Interviewer: The starting design is an antibody Fv against an unannotated protein from a freshwater metagenome.

Target: MISQTPAGLVSAPKGSAITLVVSKGSKFVFIPNVYSIETTKATAALKDLGLKVKIRSIGKKSVKYVTNVSPKVGAKVLRGTVVTITVG

Starting design: VH: EVQLVESGGGLVQPKGSLKLSCAASGFTIRKYEMNWVRQAPGKGLEWVARIAPDFFGGATYYADSVKDRFTISRDDSQSMLYLQMNNLKTEDTAMYYCVRGPGNLFKPGTGRPLEYWGQGTLVTVSA VL: DIQMTQSTSSLSASLGDRVTISCRASQDVNKNLNWYQQKPDGTVKVLIYYASKLQSGVPSRFSGSGSGTDYSLTISNLEQEDIATYFCQQTLIPPWTFGGGTKLEIK

Computed backbone of the complex, before any changes:
Amino acid sequence: MISQTPAGLVSAPKGSAITLVVSKGSKFVFIPNVYSIETTKATAALKDLGLKVKIRSIGKKSVKYVTNVSPKVGAKVLRGTVVTITVG
Amino acid sequence: EVQLVESGGGLVQPKGSLKLSCAASGFTIRKYEMNWVRQAPGKGLEWVARIAPDFFGGATYYADSVKDRFTISRDDSQSMLYLQMNNLKTEDTAMYYCVRGPGNLFKPGTGRPLEYWGQGTLVTVSA
Amino acid sequence: DIQMTQSTSSLSASLGDRVTISCRASQDVNKNLNWYQQKPDGTVKVLIYYASKLQSGVPSRFSGSGSGTDYSLTISNLEQEDIATYFCQQTLIPPWTFGGGTKLEIK
Repeated sequence: MISQTPAGLVSAPKGSAITLVVSKGSKFVFIPNVYSIETTKATAALKDLGLKVKIRSIGKKSVKYVTNVSPKVGAKVLRGTVVTITVG
Repeated sequence: EVQLVESGGGLVQPKGSLKLSCAASGFTIRKYEMNWVRQAPGKGLEWVARIAPDFFGGATYYADSVKDRFTISRDDSQSMLYLQMNNLKTEDTAMYYCVRGPGNLFKPGTGRPLEYWGQGTLVTVSA
Repeated sequence: DIQMTQSTSSLSASLGDRVTISCRASQDVNKNLNWYQQKPDGTVKVLIYYASKLQSGVPSRFSGSGSGTDYSLTISNLEQEDIATYFCQQTLIPPWTFGGGTKLEIK
């Protein structure tokens, strides 16, 4: 069964040398440092890494910047993890 | 080794224009936050402009005092950072520093230190 | 904008002294605060980042502390080479403002 749970640590290229195995080394991503980045640019960068984004908006300014990110910068998370950015 | 060398400063009249250059070596410029910081004679440091790494689309940021008059840009193939300054005012008189910020996008708790500073180029805006 | 205030603009101390330089932000910066040293010849280097982390190559007699709106830089066992102006800077949101600086002189 493991033939599919491409755990990443086990180099068992069960079939698609790099393919079938969606775990082809991309199962995890690290949270990038999006602090002080404008909301739309931060969101785009996170989505390009395969993460989902939740935005908490504070204040009335039309242009907002990331003041907090959760999980923390540098955390190792699964692709598809929801990252919450607070913008103000 | 990292080096930042500014040039293009000089004497200019109010409402004039000037373009500053910064030659960067020892690193890949597009991967780092690049900044201009200035210091008027006898005064403190003032952040002026930033261009973000490619990872963030090269987004640009400006201090309110220079917004709409200054443009930060870079040429990745020539490893150059620029500051186009238009409609200059006497209060723009300062030493202008080219400054490299962080390139490590995954280091937690970085605080974004301005780690490498050039020697500066002097801009004097005087009637 | 976040205002950064260094209430002491200049300070004199003796070699070997311990001094503390303060910095106050107009709002919580959550330790997004750095300290810089500008030597008399104009050269600038970062000493402390993220409120308390020592930059590589900086002597351990420099330390930073604080949270929220109140931060400080402490220099222990002052040496002649510490003659400089010290600036704090918040890095939470743009503009990334500096404090006005504290000039340190040694008697």

How does it sit?

Designer: Every structure and binding change here is a computed prediction, not a laboratory measurement. Binder residues carry HC (heavy chain) or LC (light chain), numbered sequentially; unprefixed residues are the target's.

In CDR-H2, HC F55 and HC F56 cover a hydrophobic patch around helix residue A45, while HC R50 hydrogen-bonds to S36. In CDR-H3, HC F106 lies against F30, I31 and P32. In CDR-L3, LC L92, LC P94 and LC W96 meet T67, Y65 and S36, respectively. This is our baseline until a mutant improves on it.

Interviewer: HC F55 touches P32, A45 and L49, and LC L92 touches T67. Where would HC F55I with LC L92F move binding?

Designer: Downward, most likely, with no reliable pose. Isoleucine may cover the patch less fully, though either substitution could be responsible.

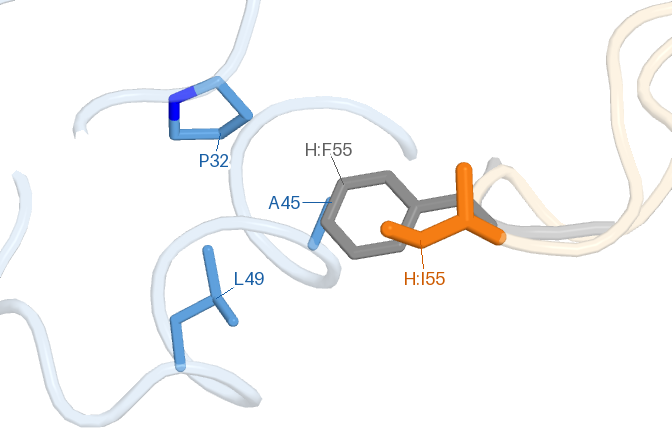
HC F55I beside P32, A45 and L49, overlaid on the baseline pose, with the old side chain gray, the new orange and target residues blue. These views use one predicted model apiece and draw its polar contacts as dashes; the text counts only contacts that most of the models share.

Interviewer: Is HC F55Y with HC F106I, changing both rings that touch P32, a stronger binder?

Designer: No, it is predicted weaker, and its placement is uncertain. A hydroxyl may suit the nonpolar patch poorly, or isoleucine may lose packing.

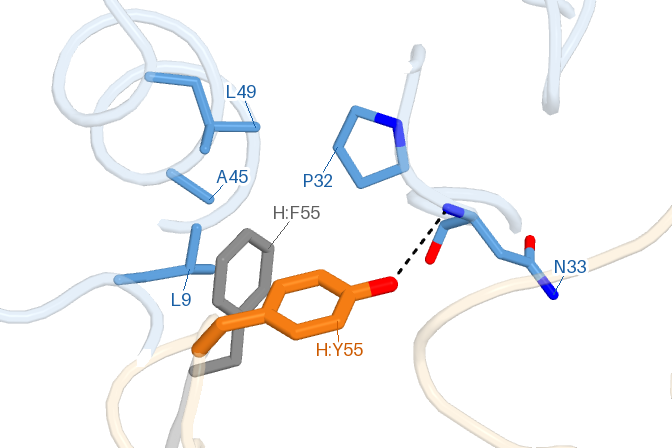
HC F55Y near P32, A45 and L49.

Interviewer: Consider HC N104L, at a CDR-H3 position without steady contact, and LC W96F, against S36. Do they raise, lower or preserve binding?

Designer: They raise predicted binding, and both join the baseline. LC F96 still meets S36, LC I93 gains Y65, and HC L105 loses a backbone hydrogen bond to N33. The smaller ring may let CDR-L3 settle closer, but neither substitution is tested alone.

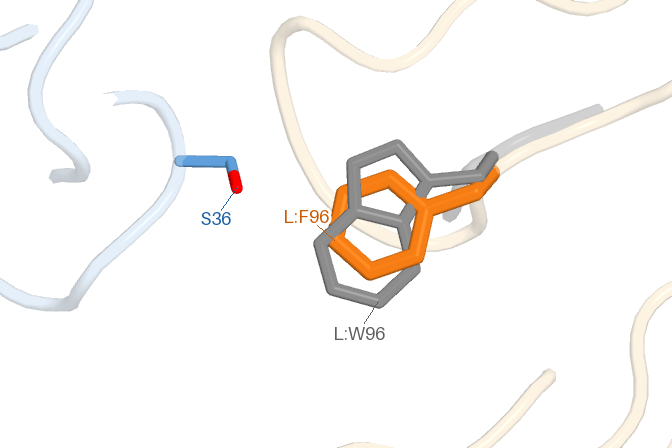
LC W96F beside S36.

Interviewer: HC F106 now rests on F30, and LC I93 on Y65. Does HC F106W with LC I93L strengthen binding?

Designer: No, modelled binding roughly matches the baseline, so neither is kept. Both contacts persist and LC L93 adds T67, suggesting that similar hydrophobic side chains are tolerated.

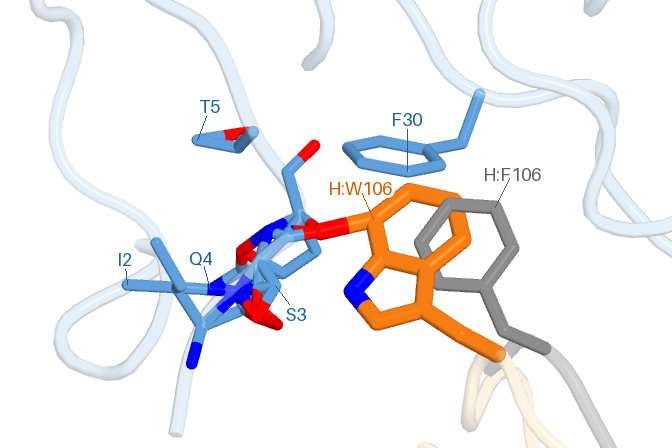
HC F106W near I2, T5 and F30, overlaid on the mutant's pose.

Interviewer: HC F56 contacts V34, I37 and A45, while LC N30 in CDR-L1 grazes T67. Which way would HC F56Q with LC N30Q take binding?

Designer: Sharply downward, most likely. No dependable pose emerges, but polar glutamine is plausibly a poor partner for three nonpolar residues.

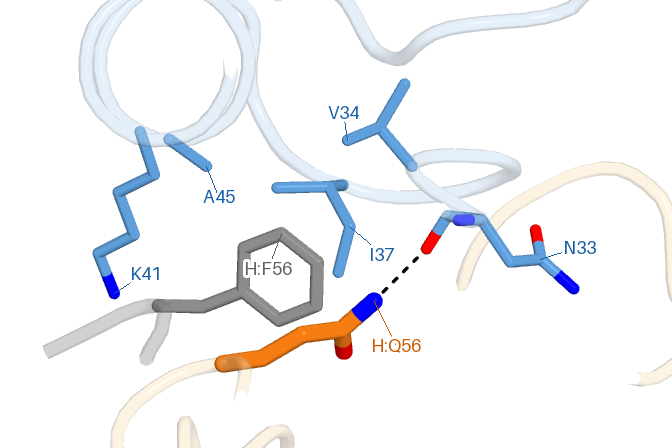
HC F56Q among V34, I37 and A45.

Interviewer: HC R50 hydrogen-bonds to S36's side chain and backbone, and HC T110 in CDR-H3 brushes N33. Is HC R50H with HC T110S stronger?

Designer: No, it is predicted far weaker, without a settled pose. Histidine may be too short to make arginine's bonds.

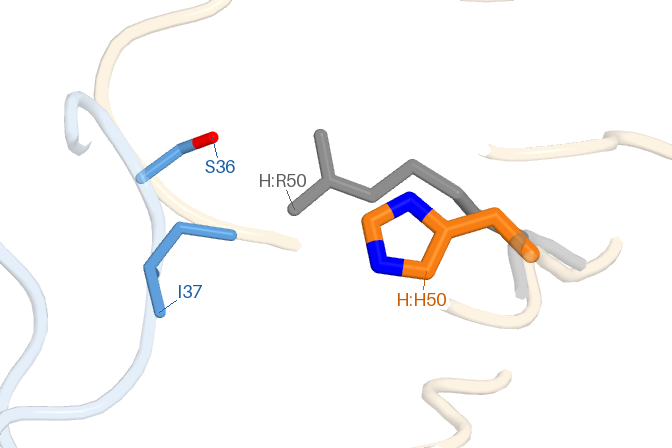
HC R50H near S36 and I37, overlaid on the baseline pose.

Interviewer: Consider HC F106D and LC P94F, whose current residues lean on F30 and Y65, respectively. What happens to binding?

Designer: It falls in the prediction, leaving the arrangement unclear. Aspartate may be costly to bury against F30, and losing proline could loosen CDR-L3.

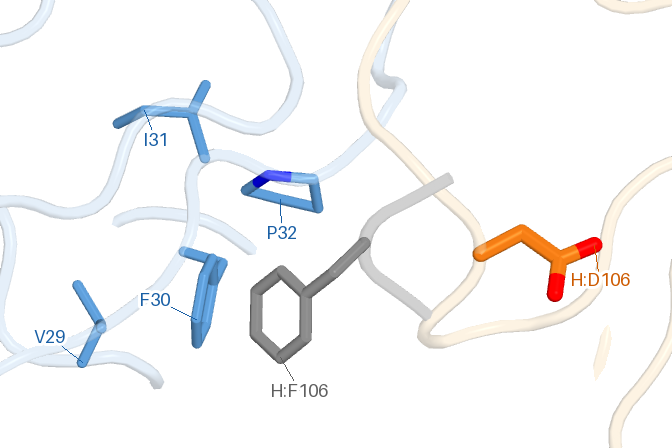
HC F106D near F30, I31 and P32, overlaid on the baseline pose.

Interviewer: Do HC R50H, HC F56Y and LC L92I, at the contacts with S36, the hydrophobic patch and T67, bring stronger binding?

Designer: No, computed binding weakens greatly, with no trustworthy pose. Both mutants carrying HC R50H fare badly, which casts suspicion on it without isolating it.

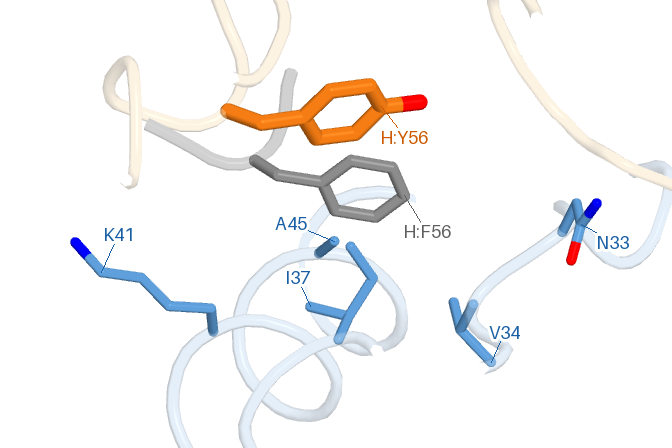
HC F56Y near V34, I37 and A45, overlaid on the baseline pose.

Interviewer: Suppose the baseline acquires HC F56L, on the patch, and HC T110W, at the edge of N33. Where does binding go?

Designer: Probably downward, and the geometry is unresolved. Leucine keeps the hydrophobic character but perhaps not the fit, while tryptophan could crowd its loop.

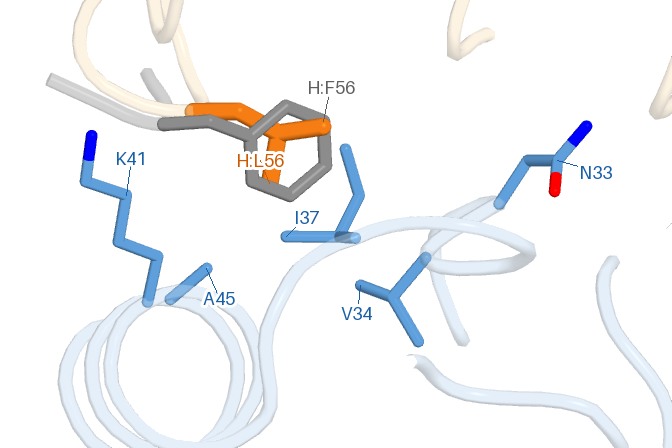
HC F56L beside V34, I37 and A45.

Interviewer: LC N32 in CDR-L1 has no steady partner, and LC I93 touches Y65. Is LC N32K with LC I93S stronger?

Designer: No, it is expected to be much weaker, and cannot be placed reliably. Serine may give up useful packing, or lysine's charge may be unwelcome.

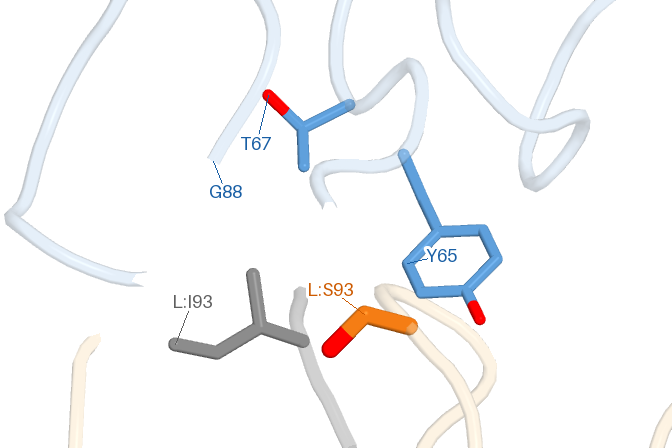
LC I93S near Y65 and T67.

Interviewer: Consider HC G57Q in CDR-H2, LC N32H and LC L92F. Of the old residues, only LC L92 holds a contact, with T67. How does binding respond?

Designer: Predicted binding rises greatly, and all three enter the baseline. HC Q57 lies against K41 and hydrogen-bonds to it, while LC H32 meets Y35. LC F92 keeps T67, and LC I93 moves from Y65 to T67. Two idle positions gain partners, which may explain the rise. LC L92F also appears in an earlier losing mutant, so its own contribution is unclear.

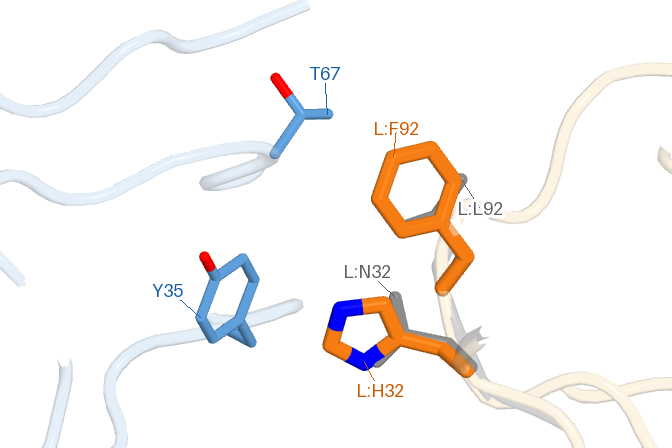
LC L92F and LC N32H with Y35 and T67, overlaid on the mutant's pose.

Interviewer: HC F56 still covers V34, I37 and A45; HC F106 now touches L20, V21 and F30. Does HC F56L with HC F106Y strengthen binding?

Designer: No, modelled binding weakens sharply. HC L56 keeps only I37, and HC Y106 has no stable contact. HC F55 loses L49, and the hydrogen bonds from HC Q57 to K41 and HC R112 to S36 disappear. Poorer hydrophobic packing seems to unsettle neighboring contacts.

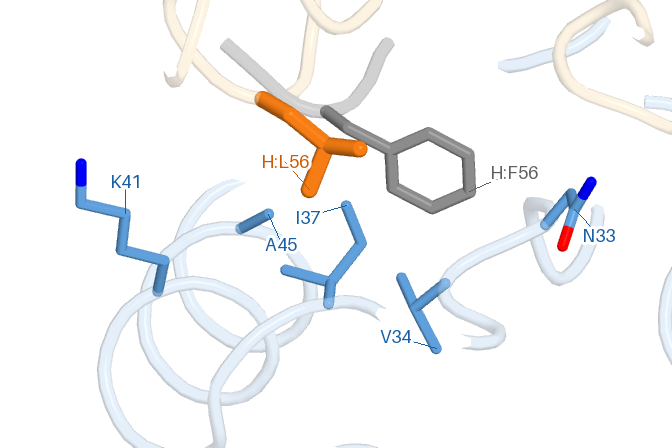
HC F56L near V34, I37 and A45, overlaid on the mutant's pose.

Interviewer: HC D54 in CDR-H2 lacks a steady contact, and HC P108 in CDR-H3 skims V73 and G74. Where would HC D54Q with HC P108F send binding?

Designer: Downward, most likely. HC Q54 stays unengaged, HC F108 only grazes V73, and HC Q57 loses its bond to K41. The original residues may support the loops' shapes.

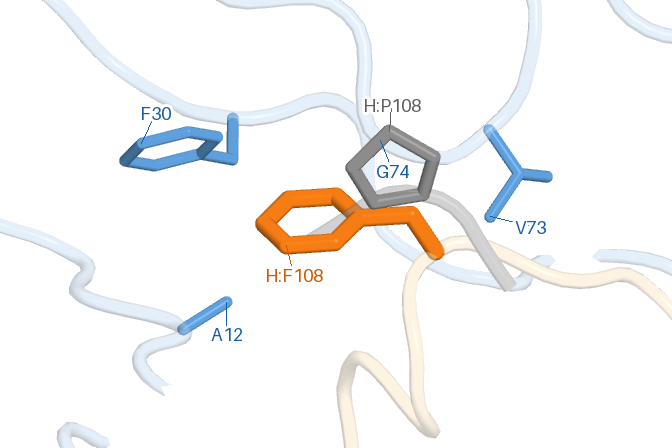
HC P108F near V73 and G74.

Interviewer: HC K31 in CDR-H1 touches A17, HC F106 the F30 region, and LC H32 Y35. Is the mutant with HC K31I, HC F106V and LC H32T stronger?

Designer: No, it is predicted weaker, and the pose shifts. HC I31 meets V10, HC V106 moves to N33, and LC T32 disengages. New hydrogen bonds from the CDR-H3 backbone to N33 apparently cannot offset losing the ring contacts and HC Q57's hold on K41.

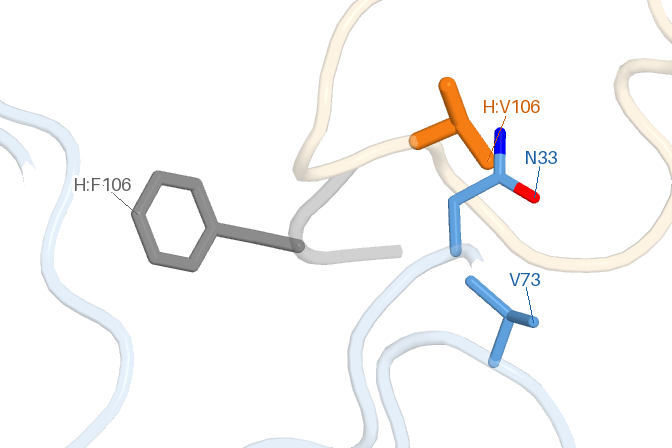
HC F106V near N33 and V73, overlaid on the mutant's pose.

Interviewer: Consider HC F55H on the patch, HC G111E where CDR-H3 brushes N33, and LC F92W against T67. Is binding raised, lowered or preserved?

Designer: Greatly lowered, the prediction says, with no clear pose. Histidine may be too polar for the patch, and either larger replacement could crowd the interface.

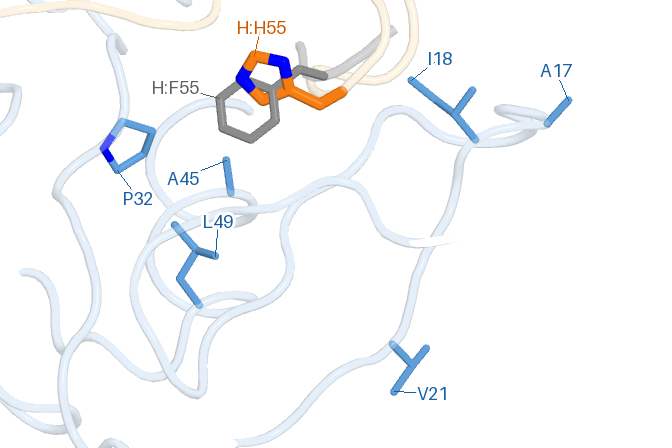
HC F55H near P32, A45 and L49.

Interviewer: HC F56 sits on the patch, HC G109 skims N33 and V73, and LC I93 meets T67. Do HC F56V, HC G109S and LC I93N improve binding?

Designer: No, computed binding drops steeply, and the placement is doubtful. Valine probably cannot fill the ring's space, though the other substitutions may contribute.

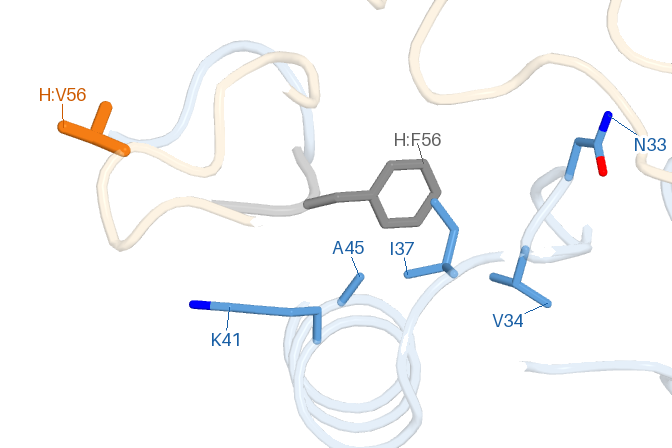
HC F56V near V34, I37 and A45, overlaid on the baseline pose.

Interviewer: If HC F106N and LC F92R replace the rings against F30 and T67, which way does binding move?

Designer: Far downward, most likely. In a shifted pose, HC N106 only brushes N33, V73 and G74, and LC R92 scarcely reaches T67. HC T110 loses Y35, and HC R112 loses bonds to N33 and S36. These polar replacements seem unable to anchor the loops.

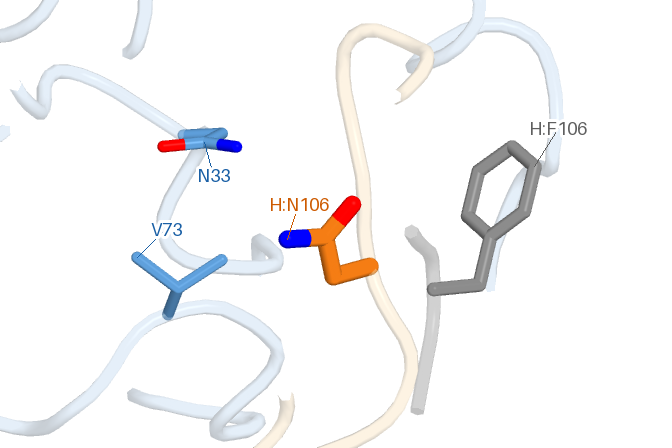
HC F106N near N33 and V73, overlaid on the mutant's pose.

Interviewer: In CDR-H3, HC P102 has no steady contact, while HC R112 hydrogen-bonds to S36 and the backbones of N33 and Y35. Is HC P102N with HC R112Y stronger?

Designer: Yes, it is predicted stronger, and both are kept. Yet HC N102 finds no stable partner, HC Y112 merely grazes N33, and HC Q57 loses its packing against K41 while retaining the hydrogen bond. The contacts do not explain this gain.

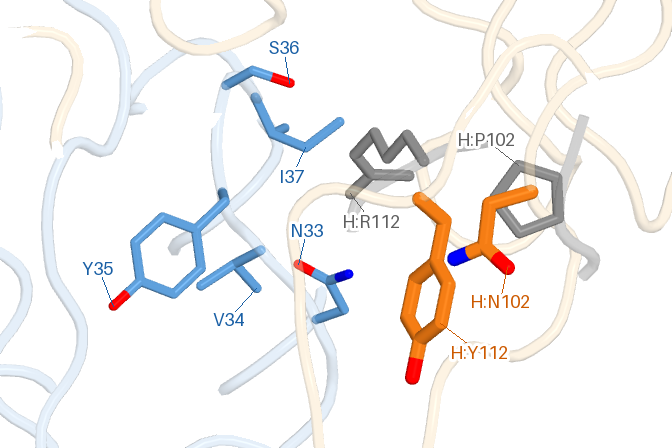
HC R112Y and HC P102N with N33, Y35 and S36.

Interviewer: Which design is best overall?

Designer: That one, predicted to bind far better than the start. It carries HC G57Q, HC P102N, HC N104L, HC R112Y, LC N32H, LC L92F and LC W96F.

Final design: VH: EVQLVESGGGLVQPKGSLKLSCAASGFTIRKYEMNWVRQAPGKGLEWVARIAPDFFQGATYYADSVKDRFTISRDDSQSMLYLQMNNLKTEDTAMYYCVRGNGLLFKPGTGYPLEYWGQGTLVTVSA VL: DIQMTQSTSSLSASLGDRVTISCRASQDVNKHLNWYQQKPDGTVKVLIYYASKLQSGVPSRFSGSGSGTDYSLTISNLEQEDIATYFCQQTFIPPFTFGGGTKLEIK

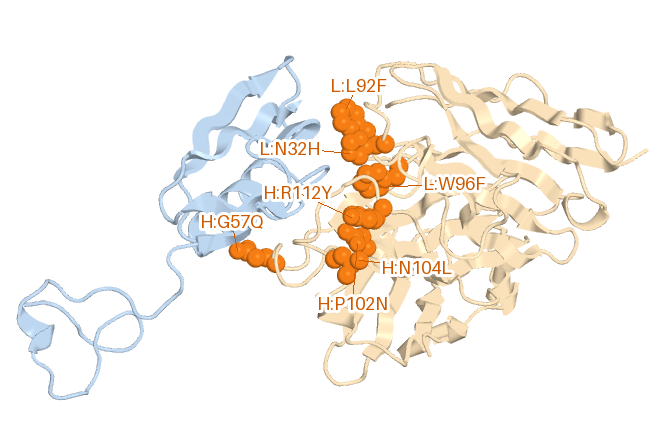
The final complex, with the target pale blue, the binder pale orange and side chains that differ from the start as orange spheres.

Interviewer: What does this target want from a binder?

Designer: The predictions favor phenylalanine at HC 55 and HC 56, covering P32, V34, I37, A45 and L49, and phenylalanine or perhaps tryptophan at HC 106, against F30. Around that core, they favor hydrogen bonds from HC Q57 to K41, framework HC Y61 to E38's backbone, and HC L105's backbone to N33. Along Y35, S36, Y65 and T67, they favor rings and nonpolar side chains: LC H32, LC F92, LC I93, LC P94 and LC F96.

They discourage smaller or more polar replacements for the three core phenylalanines. Keeping HC R50 also looks prudent, although it is not among the final contacts. Since every mutant combines substitutions, these single-position preferences remain inferences.